# Fitting an antibody Fv to a helical face of RapZ

The surface this antibody covers on RNase adapter protein RapZ, from Klosneuvirinae, is mostly helical, with a loop near the N-terminus along one side. It mixes hydrophobic side chains with polar ones, including several lysines, which offer both a charged tip and an aliphatic stem to pack against.

Target sequence: MDNNYILNIERELTILTWGKSSRKFKPNESQKNFSVGMISILDYGLNLKKINGKNHELQNLIMSDKSFIQTIKSIVLEIEKNNYNTISICCDQGRHRSVAVAEIIKKIYYPQTNIKHLDL

Starting Fv: VH: EVQLQQSGVELVRAGSSVKMSCKASGYSFTYAIMNWVKQRPGQGLEWIGYNWPFIDLIAYNEKFKGKTTLTVDKSSSTAYMQLRSLTSEDSAVYFCARHDVFLLRDDFIYWGQGTTLTVSS VL: DIQMTQIPSSLSASLGDRVSISCRASQDIRKFVNWYQQKPDGTIKLLIYFASSLASGVPSRFSGSGSGTDYSLTISNLEQEDIATYFCQQDYNNRSTFGGGTKLEIK

Backbone model:
């Protein structure tokens, strides 16, 4: 795969996270929505009722999960390809997967990101 | 450019310990996974373990848990592997291999040149 | 551990031939397979990642394919420089396991 896009680490990205259980449609200001709800975290051995996606242990387990890392890399590539500055990420409840993925994208790729977790 | 420079040839006595190094060039050392791999003469590749400094995770192949200690020095971008209680079975070439799991482009897995260890009676 | 069964263990072929090397995983590894070339001098480089993606600087006569548990490396139009040992590696869970290797010789 030839990925000739250059990462703009200074991009002022806005990420809105949301849950399909809370709303029907992506936020209006989002230029593109990405779903991460198809990847399960139930086998991680965490008490998901006690934590959300800002939890460091969950984020580290997601970073060790190749399916999530591949999905995260494809999101970043699409942001660079289409020059997005506002995106949304959803999962079923908007509390774990979408929140964690947004925090990881900011940590690794776009430190100037503004994140709004709509359904925490 | 990413390069891995491994320490030089080791000739050591059985029963002793050795500590070898793998120095990474570049500023992304903490994000990458540093793997260690053993290759005995004429044989295949055997994964020893890795150190992932970014999330403070160390993992070992169960076969090597009592034999090896993996450490890193983030300030010098250097990974270390210590082998203890050396026997002739430890004579091998040892590779470090850096995996930049977050890199968007190809060229995210790099191998050092290998360190040859010979254990003498 | 995820077992990687690589066949054949050795292979003899002529210049210009097309050869294939097979790796089977003991469980579904979702295409997280890398292929490596080890030259006779011992140096190792990445050829293929994510089952079918060609690493930078690798000739297009190398290709990878597969899904689930079954994967292969194909080398078309063999050249003298392709004399090497080839290894597959599962990269699914970061606790790497390697295939036993395939030593390629040119007749």
């Amino acid at each position: 795969m030839d990925n000739n896009y250059i990462l703009n680490i200074e991009r002022e990205l806005t990420i809105l996270t949301w849950g399909k259980s809370s709303r029907k449609f992506k936020p209006n200001e989002s230029q593109k929505n990405f779903s991460v709800g198809m990847i399960s975290i139930l086998d991680y051995g965490l008490n998901l009722k006690k934590i959300n996606g800002k939890n460091h242990e969950l984020q580290n387990l997601i970073m060790s999960d190749k399916s999530f890392i591949q999905t995260i890399k494809s999101i970043v590539l699409e942001i660079e390809k289409n020059n997005y500055n506002t995106i949304s990420i959803c999962c079923d409840q908007g509390r774990h997967r979408s929140v964690a993925v947004a925090e990881i994208i900011k940590k690794i790729y776009y430190p100037q990101t503004n994140i709004k977790h709509l359904d925490l | 450019e990413v390069q891995l420079q491994q320490s030089g040839v080791e000739l050591v006595r059985a029963g002793s310990s050795v500590k070898m190094s793998c120095k990474a060039s570049g500023y992304s050392f903490t994000y990458a996974i540093m793997n260690w791999v053993k290759q005995r003469p004429g044989q295949g590749l055997e994964w020893i373990g890795y150190n992932w400094p970014f999330i403070d995770l160390i993992a070992y192949n169960e076969k090597f848990k009592g034999k090896t200690t993996l450490t890193v020095d983030k300030s010098s971008s250097t990974a270390y592997m210590q082998l203890r209680s050396l026997t002739s079975e430890d004579s091998a070439v040892y590779f470090c291999a850096r995996h930049d799991v977050f890199l968007l482009r190809d060229d995210f897995i790099y191998w050092g040149q290998g360190t040859t260890l010979t254990v003498s009676s | 551990d995820i077992q990687m069964t690589q066949i054949p263990s050795s292979l003899s072929a002529s210049l210009g031939d097309r050869v294939s090397i097979s790796c089977r995983a003991s469980q579904d590894i979702r295409k997280f397979v890398n292929w490596y070339q080890q030259k006779p001098d011992g140096t190792i480089k990445l050829l293929i990642y994510f089952a079918s993606s060609l690493a930078s600087g690798v000739p297009s006569r190398f290709s990878g394919s597969g899904s689930g548990t079954d994967y292969s490396l194909t080398i078309s139009n063999l050249e003298q420089e392709d004399i090497a040992t080839y290894f597959c590696q599962q990269d699914y869970n970061n606790r790497s396991t390697f295939g036993g290797g395939t030593k390629l010789e040119i007749k």

Residues are numbered sequentially along each chain, not by an antibody convention. Nothing here is measured experimentally; all structures and binding effects are computational predictions.

In the starting model, heavy-chain W52, F54 and I55 of CDR-H2 cover the area around target M63. From CDR-H3, heavy-chain F102 lies against target M63, I69 and I108, while the loop's backbone hydrogen-bonds to target N3, K73 and Y109. The light chain meets target K66, S67 and Q70. Each variant is built on and compared with the current lead, initially this design.

## 1. Heavy-chain I55V/L104R and light-chain F32M

Assuming the binder acquires heavy-chain I55V/L104R and light-chain F32M, the complex is predicted to be far less stable. In the lead, heavy-chain L104 nestles among target L7, K73, V76, L77 and Y109, heavy-chain I55 touches target N60, and light-chain F32 rests on target K66 and Q70. The variant cannot be placed reliably. An arginine in a largely hydrophobic site beside a lysine is a likely culprit, but the three edits are not separated.

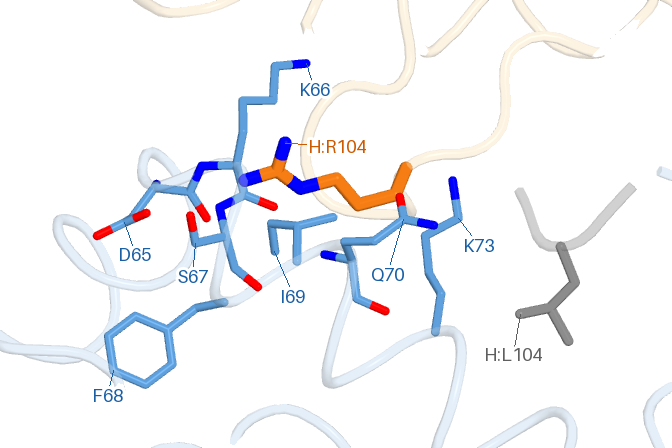
Heavy-chain L104R overlaid on the earlier pose near target K66, I69, Q70 and K73, with the old side chain gray, the new one orange and target residues blue. Throughout, dashed lines are the polar contacts of just the one model drawn; the text follows the consensus of the predictions, so the two can differ.

## 2. Heavy-chain F54A

Predicted binding after heavy-chain F54A is far weaker. The phenyl ring spans target M63, K107 and I108, and without it the model finds no dependable binding mode. Alanine is probably too small to bridge these side chains.

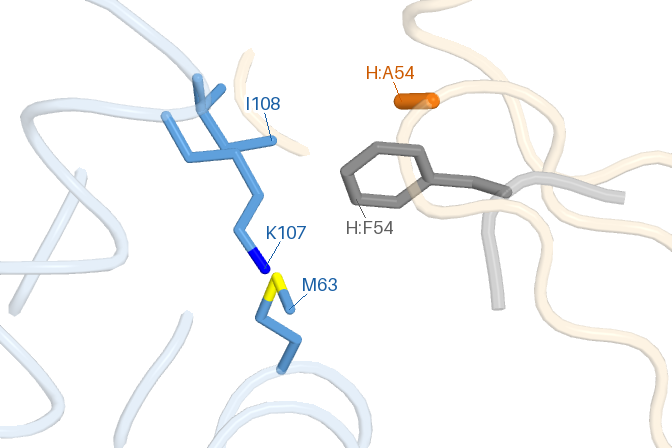
Heavy-chain F54A beside target M63, K107 and I108.

## 3. Heavy-chain L104K and light-chain F32H/D91Q

Heavy-chain L104K with light-chain F32H/D91Q greatly weakens computed binding. The edits put a charge where leucine meets the target V76 patch, make the ring over target K66 and Q70 more polar, and remove the acid that forms a salt bridge with target K66. Any of these could hurt, and the variant's placement is too uncertain to apportion blame.

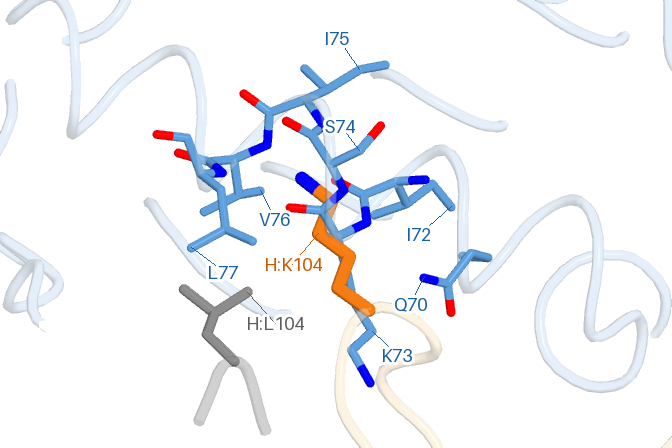
Heavy-chain L104K superimposed on the earlier pose, near target K73, V76 and L77.

## 4. Light-chain Y92L

The modelled interface after light-chain Y92L is more stable. Tyrosine and leucine alike only graze target K66 from this CDR-L3 position, so the contacts do not explain the gain. The edit is kept, and this variant becomes the current lead.

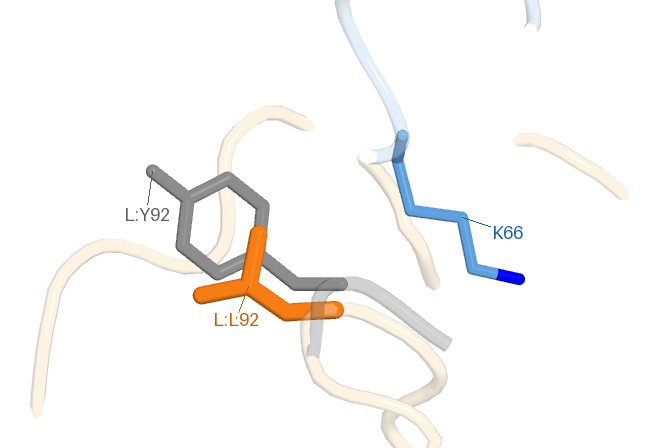
Light-chain Y92L beside target K66.

## 5. Heavy-chain L103I

With heavy-chain L103I, the complex is expected to be less stable. The backbone hydrogen bond to target K73 survives, and light-chain N94 even gains packing against target K66, so no lost contact accounts for the result. Perhaps a β-branched side chain suits this stretch of CDR-H3 less well. Leucine stays.

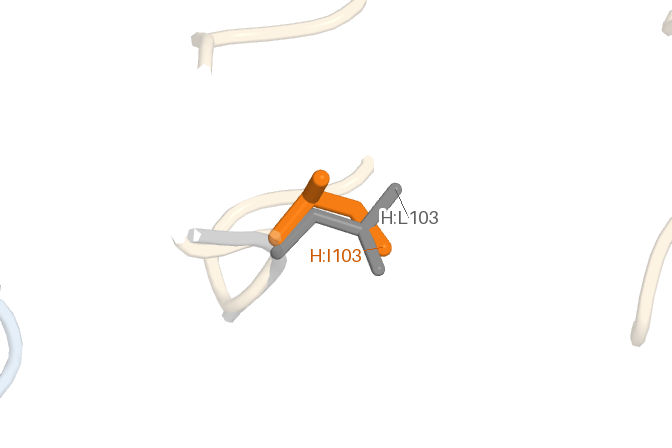
Heavy-chain L103I, with no target residue near enough to be drawn.

## 6. Heavy-chain F108L

Computed binding after heavy-chain F108L is about the same. Neither side chain makes lasting contact with the target, which may be why the swap is tolerated. The current lead keeps its phenylalanine.

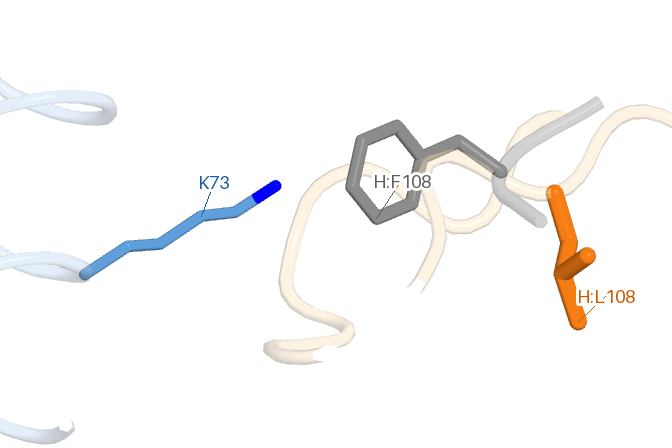
Heavy-chain F108L, shown with target K73.

## 7. Heavy-chain L104I

Heavy-chain L104I sharply weakens predicted binding. Isoleucine still reaches target V76 and Y109 but gives up L7, K73 and L77, and new hydrogen bonding and packing between heavy-chain H99 and target K66 do not compensate. The two isomers are alike in size and hydrophobicity, so the site appears to select for leucine's shape. The edit is dropped.

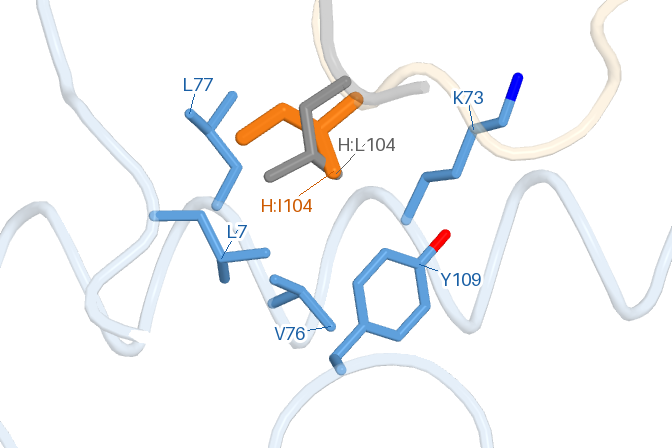
Heavy-chain L104I among target L7, K73, V76, L77 and Y109.

## 8. Heavy-chain W52I and light-chain F50H/L92W

The interface after heavy-chain W52I and light-chain F50H/L92W is predicted to be much less stable. In the lead, heavy-chain W52 leans on target M63, while light-chain F50 and L92 brush target Q70 and K66, respectively. No trustworthy arrangement emerges for the variant. Losing the indole against methionine could matter, as could the added bulk in CDR-L3, but neither is tested alone.

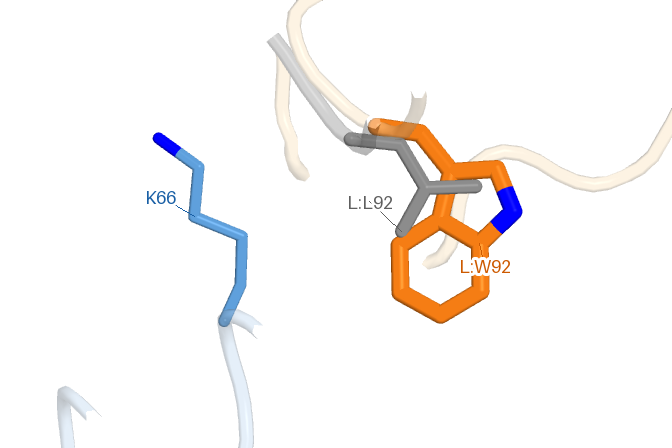
Light-chain L92W laid onto the earlier pose, beside target K66.

## 9. Heavy-chain D100G

If the binder acquires heavy-chain D100G, the complex is predicted to be far less stable. The aspartate has no persistent target contact, yet the glycine variant cannot be positioned with confidence. The effect may be indirect: glycine could loosen CDR-H3 just ahead of the residues that engage the target.

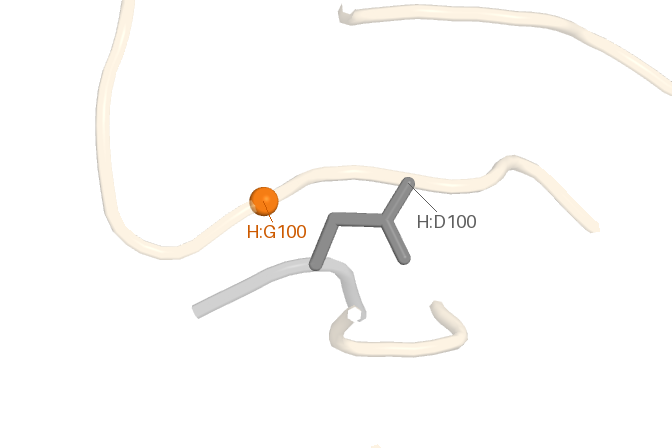
Heavy-chain D100G, with no target residue within drawing range.

## 10. Heavy-chain D56G/L57K/R105V

Modelled binding after heavy-chain D56G/L57K/R105V is stronger. The two CDR-H2 positions make no sustained target contact before or after, whereas heavy-chain V105 picks up packing against target I6 that the arginine lacks. A small hydrophobic residue may suit the target's N-terminal loop, though the gain belongs to the three edits jointly. All are carried into the new lead.

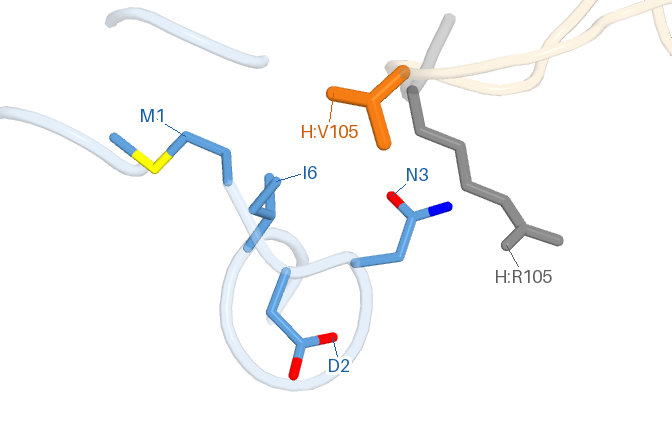
Heavy-chain R105V near target M1, D2, N3 and I6.

## 11. Light-chain F32L

Light-chain F32L weakens predicted binding. At this CDR-L1 position, leucine holds on to target K66 but loses Q70. The broad face of phenylalanine seems better able to cover both long side chains, and it is retained.

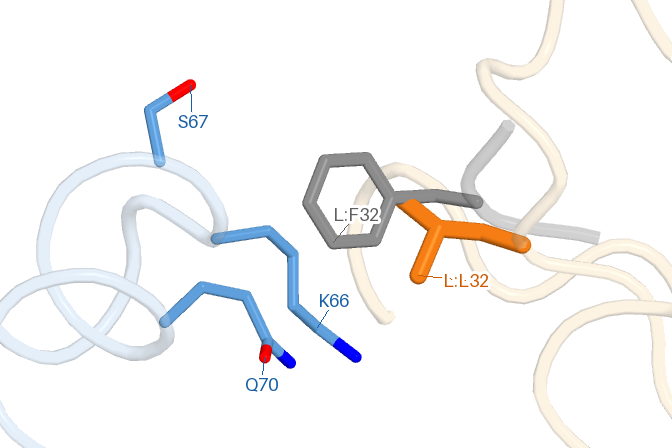
Light-chain F32L beside target K66, S67 and Q70.

## 12. Heavy-chain H99S/V101D and light-chain D91Y

The computed interface after heavy-chain H99S/V101D and light-chain D91Y is far less stable. Target K66 trades its salt bridge with light-chain D91 for packing against tyrosine, and loses its faint contact with heavy-chain position 99. Heavy-chain D101 supplies a replacement bridge, packs against target K66 and I69, and keeps the backbone bond to target K73.

Elsewhere, heavy-chain D107 pairs with target K73 and heavy-chain F102 gains packing on target Y109, while heavy-chain L104 loses target K73. The new contacts evidently do not repay the changes, possibly because burying charged groups is costly. The lead stands.

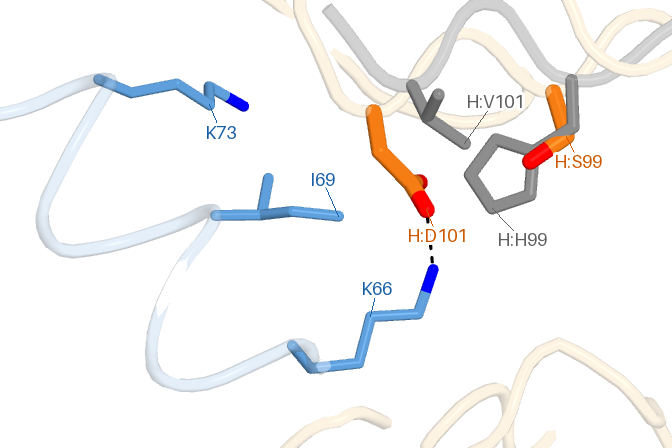
Heavy-chain H99S/V101D with target K66, I69 and K73.

## 13. Light-chain D91G

Should the binder acquire light-chain D91G, the complex is expected to be much less stable. The carboxylate that pairs with target K66 is gone, and no convincing docking remains. This single edit shows that the aspartate matters in the model, probably through its salt bridge, although glycine's flexibility may add to the damage.

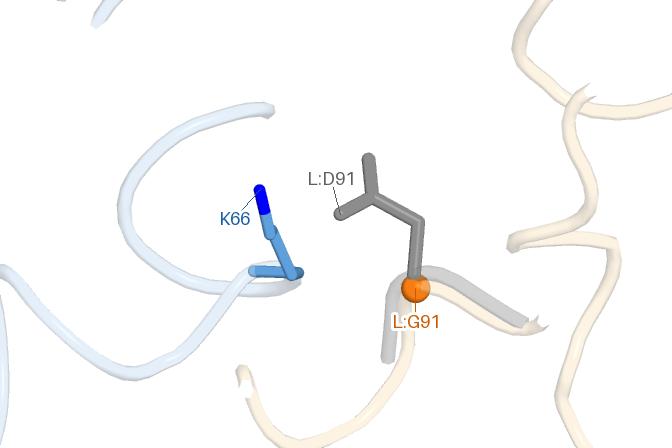
Light-chain D91G overlaid on the earlier pose, next to target K66.

## 14. Heavy-chain F108W

Predicted binding after heavy-chain F108W is essentially unchanged. Tryptophan, like phenylalanine, forms no regular target contact, and new packing of heavy-chain L103 on target N3 brings no clear benefit. The position seems to accept both smaller and larger hydrophobic residues. The edit is not carried forward.

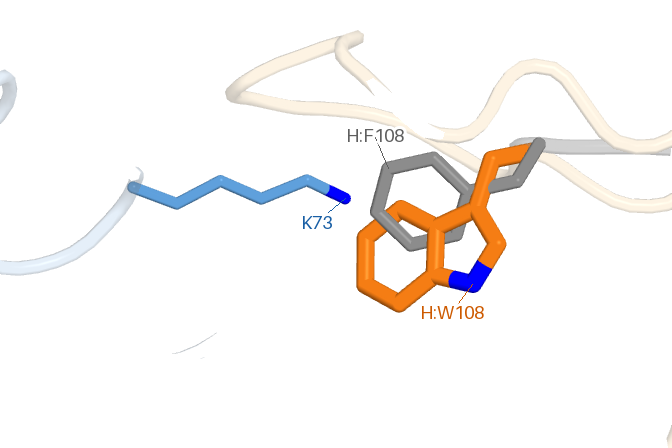
Heavy-chain F108W, shown with target K73.

## 15. Heavy-chain L104D

Heavy-chain L104D severely weakens modelled binding. All of leucine's packing on target L7, K73, V76, L77 and Y109 gives way to a backbone hydrogen bond to K73. The hydrogen bonds from heavy-chain L103 to target K73 and from light-chain R30 to target S67 also disappear, although heavy-chain H99 gains one to target K66 and heavy-chain V101 now touches target I69. Even with a lysine nearby, a short acid appears a poor substitute for hydrophobic bulk.

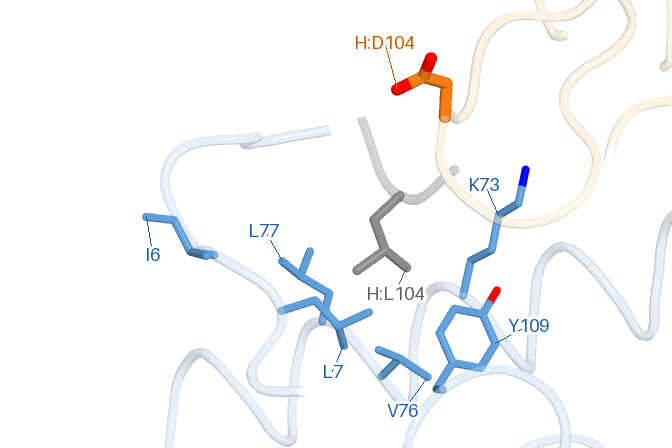
Heavy-chain L104D with target I6, L7, K73, V76, L77 and Y109.

## 16. Heavy-chain F54Y/H99N and light-chain F32L

The interface after heavy-chain F54Y/H99N and light-chain F32L is computed to be far less stable. The binder shifts: heavy-chain Y54 keeps target K107 and I108 and hydrogen-bonds to the latter's backbone, but both it and heavy-chain I55 lose target M63. Light-chain L32 and F50 lose target Q70, and heavy-chain N99 lacks the histidine's glancing contact with target K66. Light-chain F32L is already unfavorable alone, so the tyrosine cannot be singled out. None of these edits is kept.

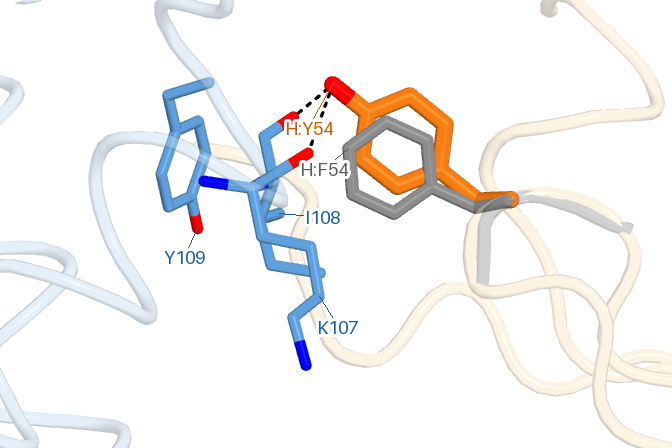
Heavy-chain F54Y near target K107, I108 and Y109, with the old binder laid onto the new pose.

## 17. Heavy-chain Y31R

Assuming the binder acquires heavy-chain Y31R, the complex is predicted to be more stable. The CDR-H1 tyrosine packs against target I108, whereas arginine only skims it, so the contacts leave the improvement unexplained. This variant becomes the current lead.

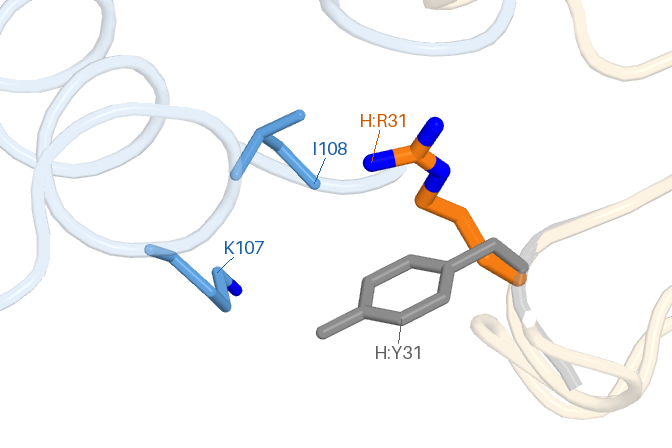
Heavy-chain Y31R beside target K107 and I108.

## The resulting design and what the target asks for

The best design is variant 17, carrying heavy-chain Y31R/D56G/L57K/R105V and light-chain Y92L. Its predicted binding is far better than the starting design's, and its interface is modelled with confidence.

Final Fv: VH: EVQLQQSGVELVRAGSSVKMSCKASGYSFTRAIMNWVKQRPGQGLEWIGYNWPFIGKIAYNEKFKGKTTLTVDKSSSTAYMQLRSLTSEDSAVYFCARHDVFLLVDDFIYWGQGTTLTVSS VL: DIQMTQIPSSLSASLGDRVSISCRASQDIRKFVNWYQQKPDGTIKLLIYFASSLASGVPSRFSGSGSGTDYSLTISNLEQEDIATYFCQQDLNNRSTFGGGTKLEIK

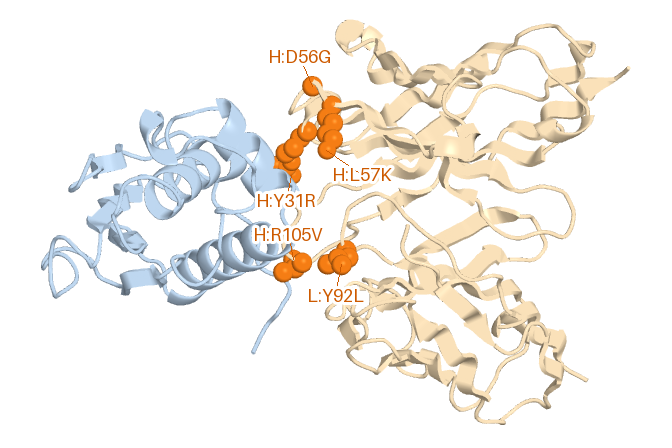
The whole final complex, with the target pale blue, the binder pale orange and side chains that differ from the start as orange spheres.

The predictions favor a hydrophobic heavy-chain core: leucine at 104 for the patch of target L7, K73, V76, L77 and Y109, and phenylalanine at heavy-chain 54 across target M63, K107 and I108. Heavy-chain W52 and F102 add aromatic cover over target M63, though neither is probed alone, and the CDR-H3 backbone hydrogen-bonds to target K73 and Y109. On the light chain, they favor aspartate at 91 to pair with target K66 and phenylalanine at 32 to cover target K66 and Q70, accompanied by hydrogen bonds from light-chain R30 to target S67 and light-chain N94 to target K66.

The predicted gains come from around this core, with leucine at light-chain 92, arginine at heavy-chain 31, and the joint edit that includes heavy-chain V105, which rests on target N3 in the final model. The predictions argue against charge at heavy-chain 104, isoleucine at heavy-chain 103 or 104, trimming the rings at heavy-chain 54 or light-chain 32, and glycine in place of light-chain D91 or heavy-chain D100.